Designing a minibinder against an HTH marR-type domain-containing protein

Target: MDAQPRWLDPEQKAAWDSFIRMQETLIGRLSRRVHIDSGMSAADYTVLVSLTERGNGRMRFLDLAKLVEWEKSRMSHQVTRMAKRGLVAREECPDDGRGAFVVATPAGYKAIEEAAPQHVEHVRRLFIDALTPNQLNTLGRLSQRILDHMEKQPD

Starting binder: MRELSKEEREFFERTLQEDAINLSFAASEYIKRKKNGLDSEKSEENFYRYLEEFIEALEELEKALQ

Modelled complex:
């Protein structure tokens, strides 16, 4: 007889399905709002918010990719497109290219400063306001526990 | 005809999926505004930009397969 996977029981399946449905719905709605409110993609927003809030407008390319957990090819593609739009610029380093920087332009700063207030309001409306402070704290702890667990797993 | 590496396949699958989703959002907003008689100039620009990005990704995939 073939080995069976460890199927989820009904309670586990319900919790998993609710989480997946919630996450997919939330990300889809937030991404749509960013397009409607600002014309940016979710990826545009992620790059700009990371540069401006974490990098003081300037980060090494590899640090940026690691921060948002994107593969280098994905980040390179996104940065190239955003540079064509004037939102970011690449700063070449004189070394062997490992030190290239990504810099938010004045247009990039303007774009994120205009988009971020509306984005935060949607995050509050769609997610934060549905939870009590204690529930939100618990969600944060559970989320971090799962992240730590995934780091210990192969792949 | 050349086969894609695993990394190339994953890159193109992700890129095309993301571009298609962004294009669908931009197209929906443009059509909605135009049908309702709202100012659609910016939404039109966004729509054509995402359309061009999607077409560019398809052309890059075609080159990679050569």

All structures are computed, and every effect on binding is a prediction from the modelled interface rather than a measurement.

Round 1. E18Q/Y50V/A57L alters the starting binder. Its Glu18 forms a salt bridge with target Arg74, Tyr50 rests on target His35 and Ser41 and hydrogen-bonds to the target backbone at Gly39 and Ser41, and Ala57 grazes target Arg81. The predicted effect is to weaken binding greatly. Gln18 only brushes Arg74, Val50 makes no lasting contact, Leu57 adds little, and binder Glu53 loses its salt bridge to Arg81. The lost charge pairing and the missing tyrosine ring probably both matter. The starting design remains the current lead.

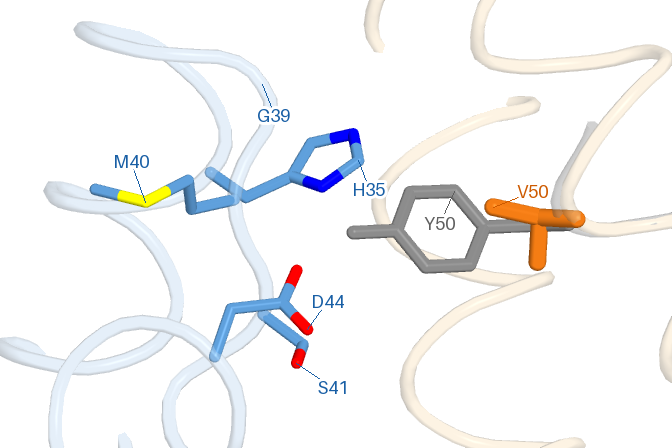
Y50V beside target His35, Gly39 and Ser41, with the old side chain gray, the new one orange and target residues blue. In every panel, a dashed line is a polar contact in that particular model; a bond that most other predictions lack is treated as absent in the text.

Round 2. In F25M/R49E/E53D, binder Phe25 starts out against target Ser31, Arg32 and His35. Arg49 hydrogen-bonds to the backbone of target Gly39 and lies along the like-charged target Arg85, while Glu53 holds target Arg81 by packing, a salt bridge and a backbone hydrogen bond. Carrying these substitutions, the binder is expected to attach less firmly. Met25 and Asp53 keep the old contacts, but Glu49 retains only the packing on Arg85. Losing the Gly39 bond may outweigh the relief of charge repulsion, even though binder Tyr50 gains a hydrogen bond to target Asp44.

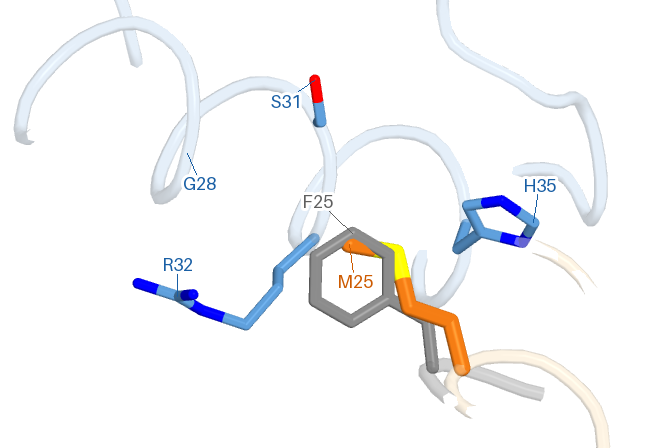
F25M beside target Ser31, Arg32 and His35.

Round 3. F11E/R14Y/E53V replaces binder Phe11, which sits on target Ser73 and His77; Arg14, which pairs with target Glu71 and leans on target Arg74; and Glu53, the partner of target Arg81. The set renders the binder far less potent at binding in the prediction. The model finds no reliable placement, so new contacts cannot be read. Putting a charge where an aromatic ring packed is a plausible cause, as is placing valine, a poor helix former, opposite Arg81.

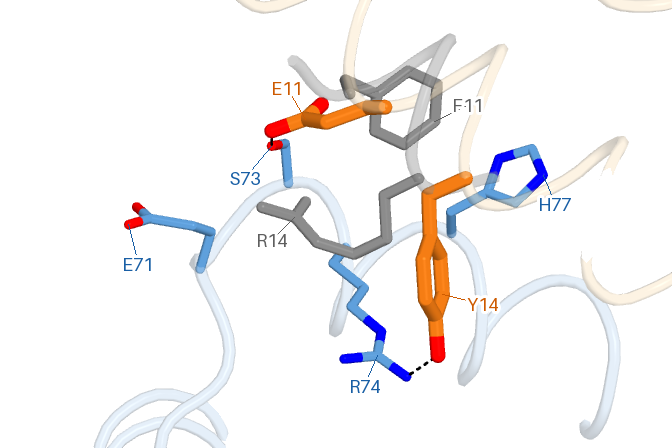
R14Y and F11E near target Glu71, Ser73, Arg74 and His77.

Round 4. E18M/E56P/A57H changes binder Glu18 and Glu56, salt-bridged to target Arg74 and Lys84 respectively, and Ala57, at the edge of target Arg81. Engineered into the current lead, it sharply loosens predicted binding. The binder's position becomes uncertain. Neither methionine nor proline can sustain a salt bridge, and proline, lacking a backbone amide hydrogen, probably also distorts the binder's second helix.

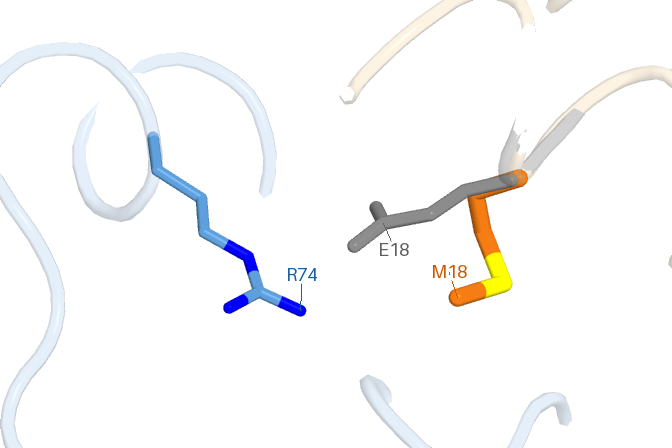
E18M beside target Arg74, with the variant overlaid on the earlier design's pose.

Round 5. T15I/F25L/E53D covers binder Thr15, which touches target His77, along with Phe25 on the target's Ser31, Arg32 and His35 patch and Glu53 at target Arg81. Benchmarked against the current lead, the variant ranks about equally for predicted binding. Ile15 still meets His77, Leu25 keeps Arg32 and His35 but not Ser31, and Asp53 preserves the hold on Arg81. The shorter acid appears tolerable, which points toward F25M or R49E as the cost in round 2. Nothing is carried forward.

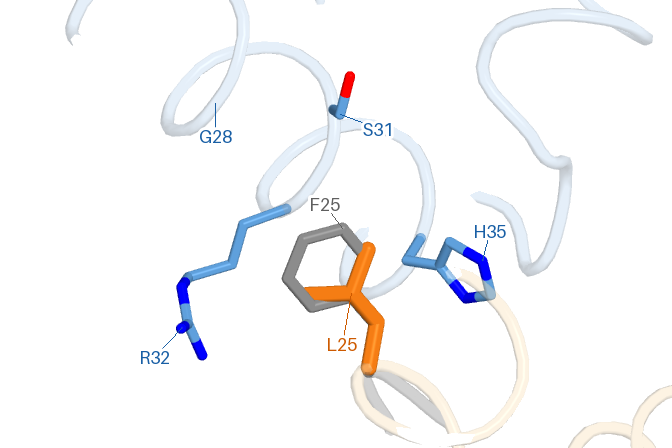
F25L beside target Ser31, Arg32 and His35.

Round 6. E10R/F25W/E60M addresses binder Glu10, close to the like-charged target Glu71; Phe25, on target Ser31, Arg32 and His35; and Glu60, which scarcely reaches target His77. What this does to modelled binding is strengthen it. Arg10 turns a repulsion into a salt bridge with Glu71, Trp25 covers the same patch with a broader ring, and Met60 packs against His77. Each could help, and their shares cannot be separated. This variant becomes the current lead.

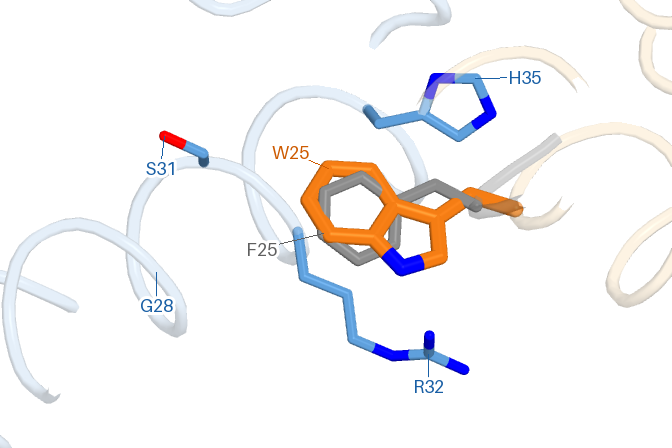
F25W beside target Ser31, Arg32 and His35.

Round 7. R14K/W25Y/R49N exchanges binder Arg14, at target Glu71 and Arg74; Trp25, on the patch around target Arg32; and Arg49, at target Gly39 and Arg85. With these substitutions, the binder is predicted to hold the target less firmly. Lys14 loses the Glu71 salt bridge yet keeps a positive charge near Arg74. Tyr25 touches the same residues as before, while Asn49 gives up the Gly39 bond and hardly reaches Arg85. Uncompensated repulsion and reduced packing may explain the decline, which a new hydrogen bond from binder Asn22 to target His35 does not offset.

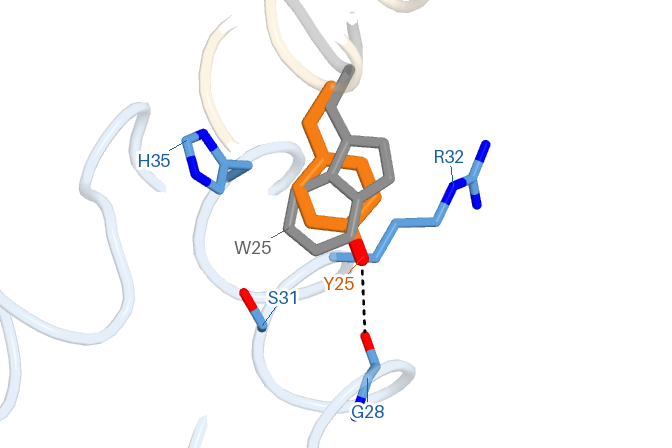
W25Y beside target Ser31, Arg32 and His35.

Round 8. F11W/D19R/E29K involves binder Phe11, on target Ser73 and His77; Asp19, salt-bridged to target Arg81; and Glu29, in glancing contact with target Ile36. The combination leaves the binder much less potent by its computed binding. No trustworthy arrangement of the complex emerges. Arg19 would face Arg81 with a like charge, a likely penalty on this basic surface, and tryptophan may be too bulky for position 11.

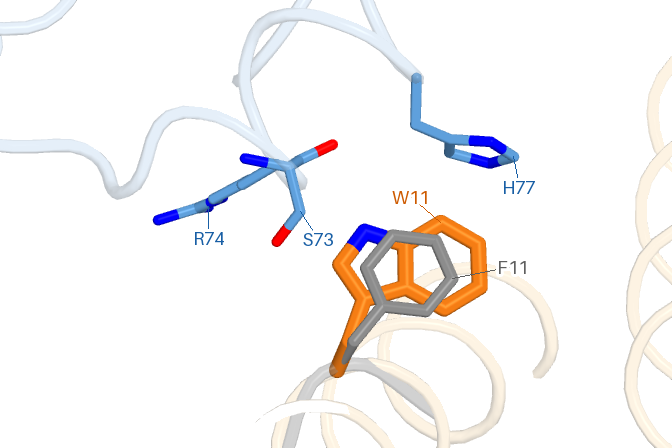
F11W near target Ser73, Arg74 and His77, with the variant overlaid on the earlier design's pose.

Round 9. T15N/N46S/R49Y replaces binder Thr15, against target His77; Asn46, just within reach of target Gly39; and Arg49, bonded to the Gly39 backbone and resting on target Arg85. Built into the current lead, it is predicted to loosen binding severely. Asn15 and Tyr49 gain hydrogen bonds to His77 and Arg85 respectively, and Ser46 stays peripheral. However, the Gly39 bond disappears, as does the backbone hydrogen bond between binder Glu53 and target Arg81. These exchanges do not readily explain so large a drop.

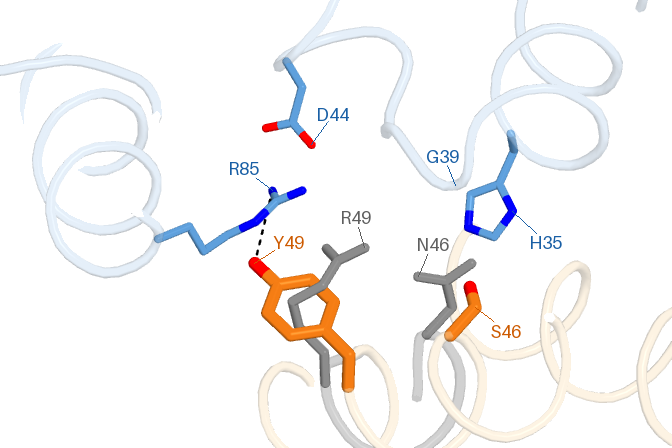
R49Y and N46S near target His35, Gly39 and Arg85.

Round 10. E53N/L58V combines a change at binder Glu53, which packs and pairs with target Arg81, with one at Leu58, which has no persistent target contact. Against the current lead, the variant ranks higher for predicted binding. Asn53 keeps the packing and backbone hydrogen bond, and binder Glu56 now forms a salt bridge with Arg81. Asparagine at 53, polar but uncharged, may free that arginine to pair with Glu56. Val58 stays off the target, though an indirect effect is possible. Both substitutions enter the current lead.

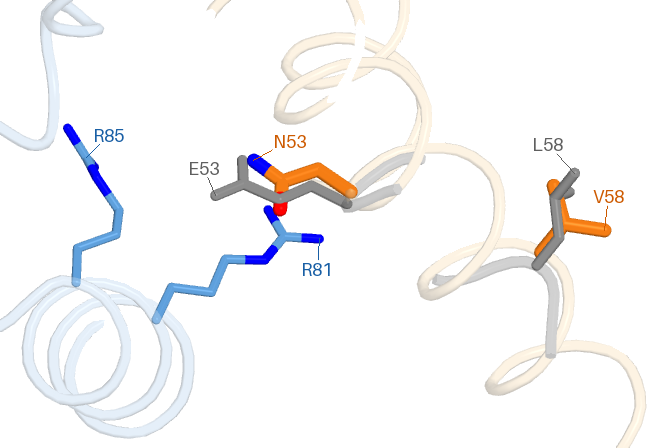
E53N and L58V, shown with target Arg81 and Arg85.

Round 11. D19S/E29L/Y50W changes binder Asp19, paired with target Arg81; Glu29, skimming target Ile36; and Tyr50, which lies on target His35 and bonds to the target backbone at Gly39 and Ser41. Its computed effect is to weaken binding. Ser19 loses contact, Leu29 remains marginal, and Trp50 keeps the Gly39 bond but not the one to Ser41. Binder Arg49 also loses its bond to Gly39, and Asn53 and Glu56 lose their polar links to Arg81. Despite new hydrogen bonds to His35, the network around Arg81 seems to unravel, perhaps because Asp19 is gone.

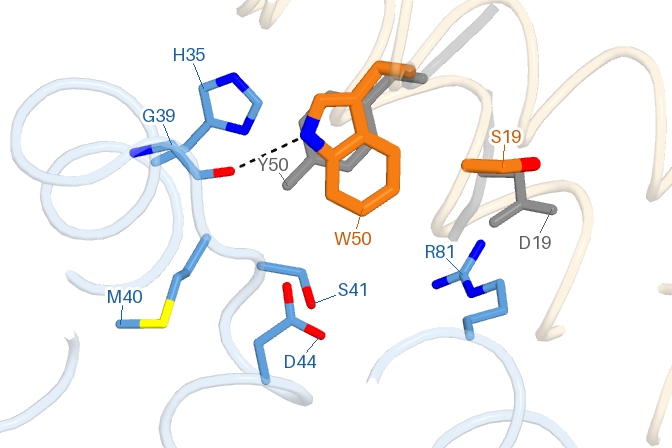
Y50W and D19S near target His35, Gly39, Ser41 and Arg81.

Round 12. R10M/F11V/E18L substitutes binder Arg10 and Glu18, salt-bridged to target Glu71 and Arg74 respectively, and Phe11, now nestled against target Ser73, Arg74 and His77. Carrying this set, the binder is expected to attach far less firmly. Met10 makes no stable contact, Leu18 only brushes Arg74, and Val11 meets Glu71 and Arg74 instead of reaching Ser73 and His77. The link from binder Glu56 to target Arg81 also goes. Aliphatic side chains appear unable to replace this combination of charge pairing and aromatic packing.

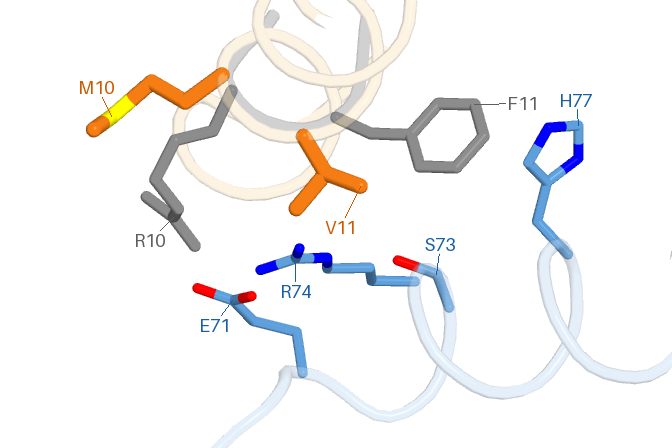
F11V and R10M near target Glu71, Ser73, Arg74 and His77.

Round 13. R14K/E18K/E56D alters binder Arg14, at target Glu71 and Arg74; Glu18, paired with that same Arg74; and Glu56, bridging target Arg81 and Lys84. It renders the binder far less potent at binding in the model, which cannot settle on a dependable pose. Lysines at both 14 and 18 would crowd positive charge around Arg74 with its acidic partner removed. Asp56 keeps its charge but may lack the reach of glutamate.

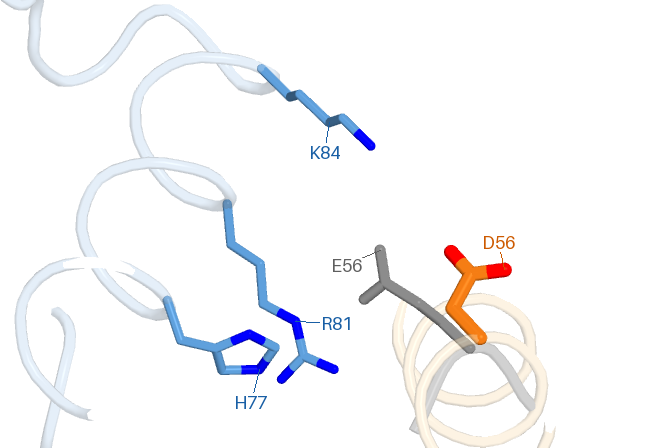
E56D near target His77, Arg81 and Lys84, with the variant overlaid on the earlier design's pose.

Round 14. In N22D/N46G/Y50F, binder Asn22 begins with packing and a backbone hydrogen bond to target His35, Asn46 grazes target Gly39, and Tyr50 bonds to the target backbone at Gly39 and Ser41. Introduced into the current lead, the substitutions loosen predicted binding. Asp22 makes only faint contact and Gly46 none that lasts. Phe50 packs on His35 and Ser41 but has no hydroxyl to bond with the loop. That hydroxyl probably matters, although the lost Asn22 contacts and a helix-weakening glycine could also contribute.

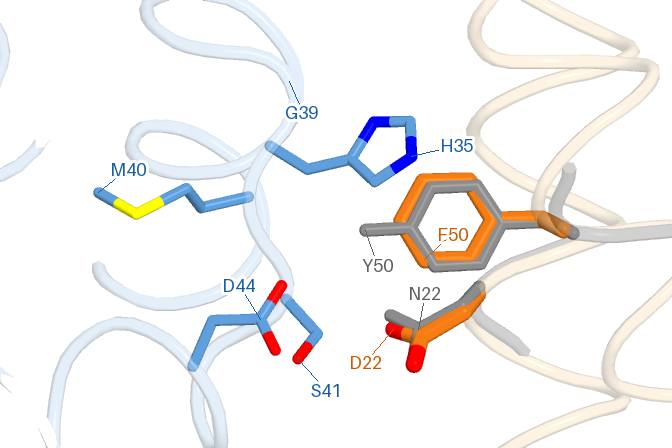
Y50F and N22D near target His35, Gly39 and Ser41.

Round 15. N46Q/N53G/E56P changes binder Asn46, at the fringe of target Gly39; Asn53, against target Arg81; and Glu56, paired with target Arg81 and Lys84. Compared with the current lead, the variant ranks far lower for predicted binding. No credible bound geometry is found. Glycine and proline about a turn apart likely destabilize the second helix, besides stripping away side chains that engage Arg81.

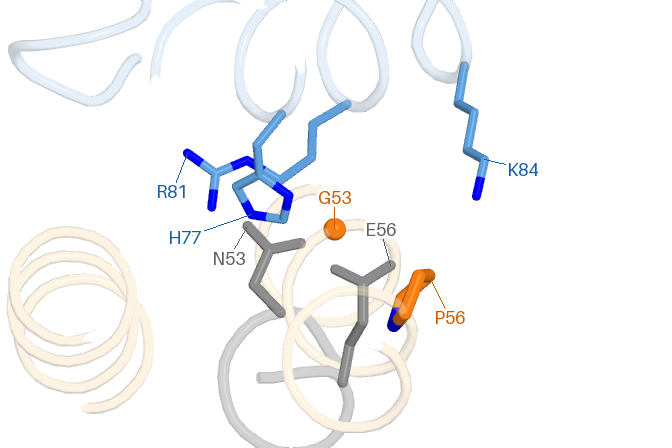
E56P and N53G near target His77, Arg81 and Lys84.

Round 16. E13D/R14I/E29L replaces binder Glu13, which has no regular target contact; Arg14, which pairs with target Glu71 but presses its charge against target Arg74; and Glu29, at the edge of target Ile36. What these substitutions do to predicted binding is strengthen it. Ile14 keeps the packing on Arg74 without the repulsion, while binder Arg10 still supplies a partner for Glu71. Asp13 stays clear of the target and Leu29 hardly touches Ile36. R14I is thus the likeliest contributor, though it is not tested alone. The variant becomes the current lead.

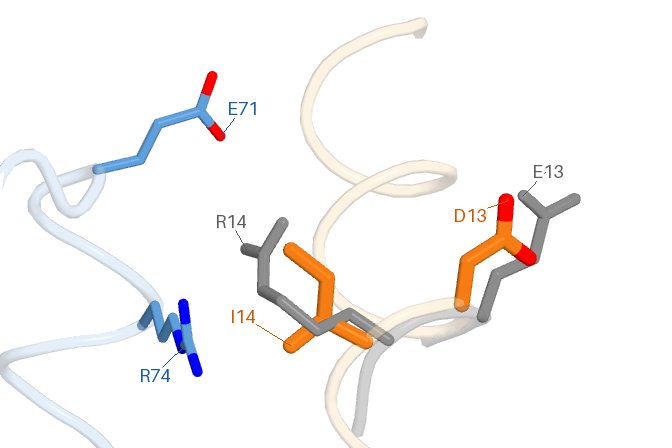
R14I and E13D, shown with target Glu71 and Arg74.

Round 17. S5T/S28A/N53E changes binder Ser5 and Ser28, neither in sustained contact with the target, and Asn53, which packs on target Arg81 and shares a backbone hydrogen bond with it. So modified, the binder is expected to attach less firmly. Thr5 and Ala28 remain out of contact, while Glu53 keeps the old interactions and restores a salt bridge to Arg81. The contacts do not explain the decline, but together with round 10 it suggests that asparagine suits this position better than glutamate.

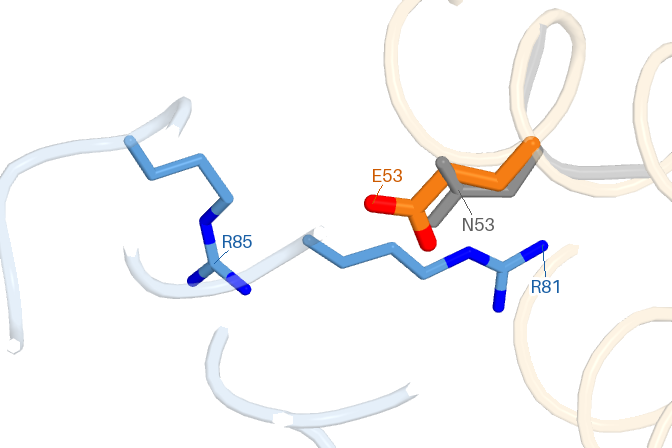
N53E beside target Arg81 and Arg85.

Round 18. S43L/R49W/L61Y involves binder Ser43 and Leu61, both without lasting target contact, and Arg49, at target Gly39 and Arg85. The set renders the binder neither appreciably more nor less potent in predicted binding. Leu43 and Tyr61 stay off the target. Trp49 gives up the Gly39 bond but spreads across target Arg81, Lys84 and Arg85, and binder Asn22 gains contacts with target His35 as Ala26 loses its backbone bond there. Broader packing and the removal of a like charge may balance the losses. The current lead is unchanged.

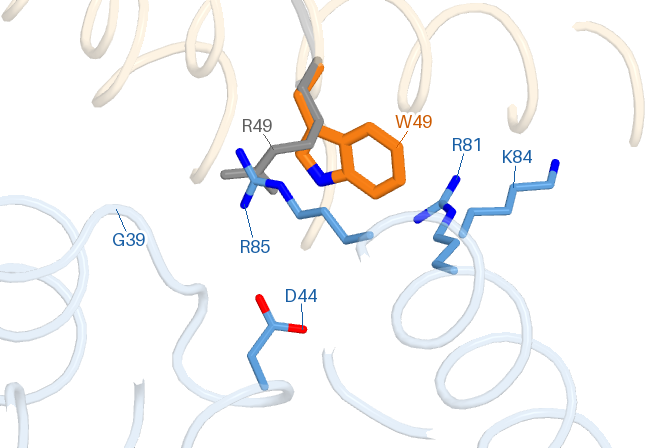
R49W near target Gly39, Arg81, Lys84 and Arg85.

The best design is the one from round 16, carrying E10R/E13D/R14I/F25W/E29L/E53N/L58V/E60M. Its modelled interface is confident, and it is predicted to bind far better than the starting design.

Final binder: MRELSKEERRFFDITLQEDAINLSWAASLYIKRKKNGLDSEKSEENFYRYLENFIEAVEMLEKALQ

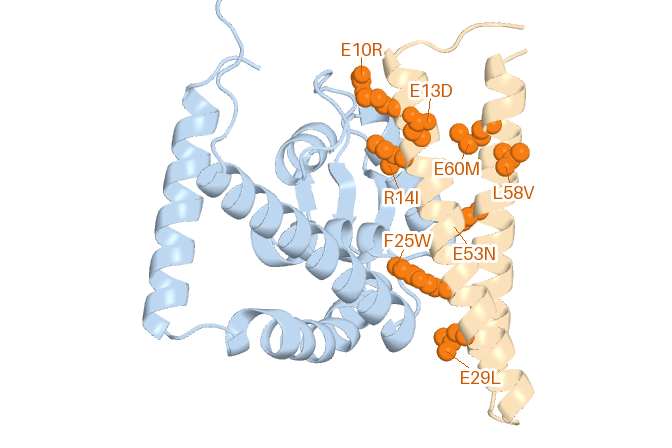
The whole final complex, with the target pale blue, the binder pale orange and side chains that differ from the start as orange spheres.

For this target, the predictions favor a binder that places acids opposite its arginines and packs uncharged side chains alongside them. On the binder's first helix, that means Glu18 for target Arg74, Asp19 for target Arg81 and a positive Arg10 for target Glu71. Phe11 covers target Ser73, Arg74 and His77, a nonpolar Ile14 rests on Arg74, and a broad ring such as Trp25 spans target Ser31, Arg32 and His35.

On the second helix, the models favor Tyr50, whose ring meets target His35 and whose hydroxyl can bond to the loop at target Gly39 and Ser41. A neutral, polar Asn53 and an acidic Glu56 engage target Arg81, and Met60 packs on target His77. Binder position 49 accommodates arginine or, apparently, tryptophan.

The predictions argue against positive charge at binder positions 18 and 19, lysine at 14, and proline or glycine within the second helix. Every variant replacing binder Phe11, Glu18, Asp19, Tyr50 or Glu56 has weaker predicted binding. Because substitutions always come in groups, these preferences are inferences, and they are firmest where several rounds agree.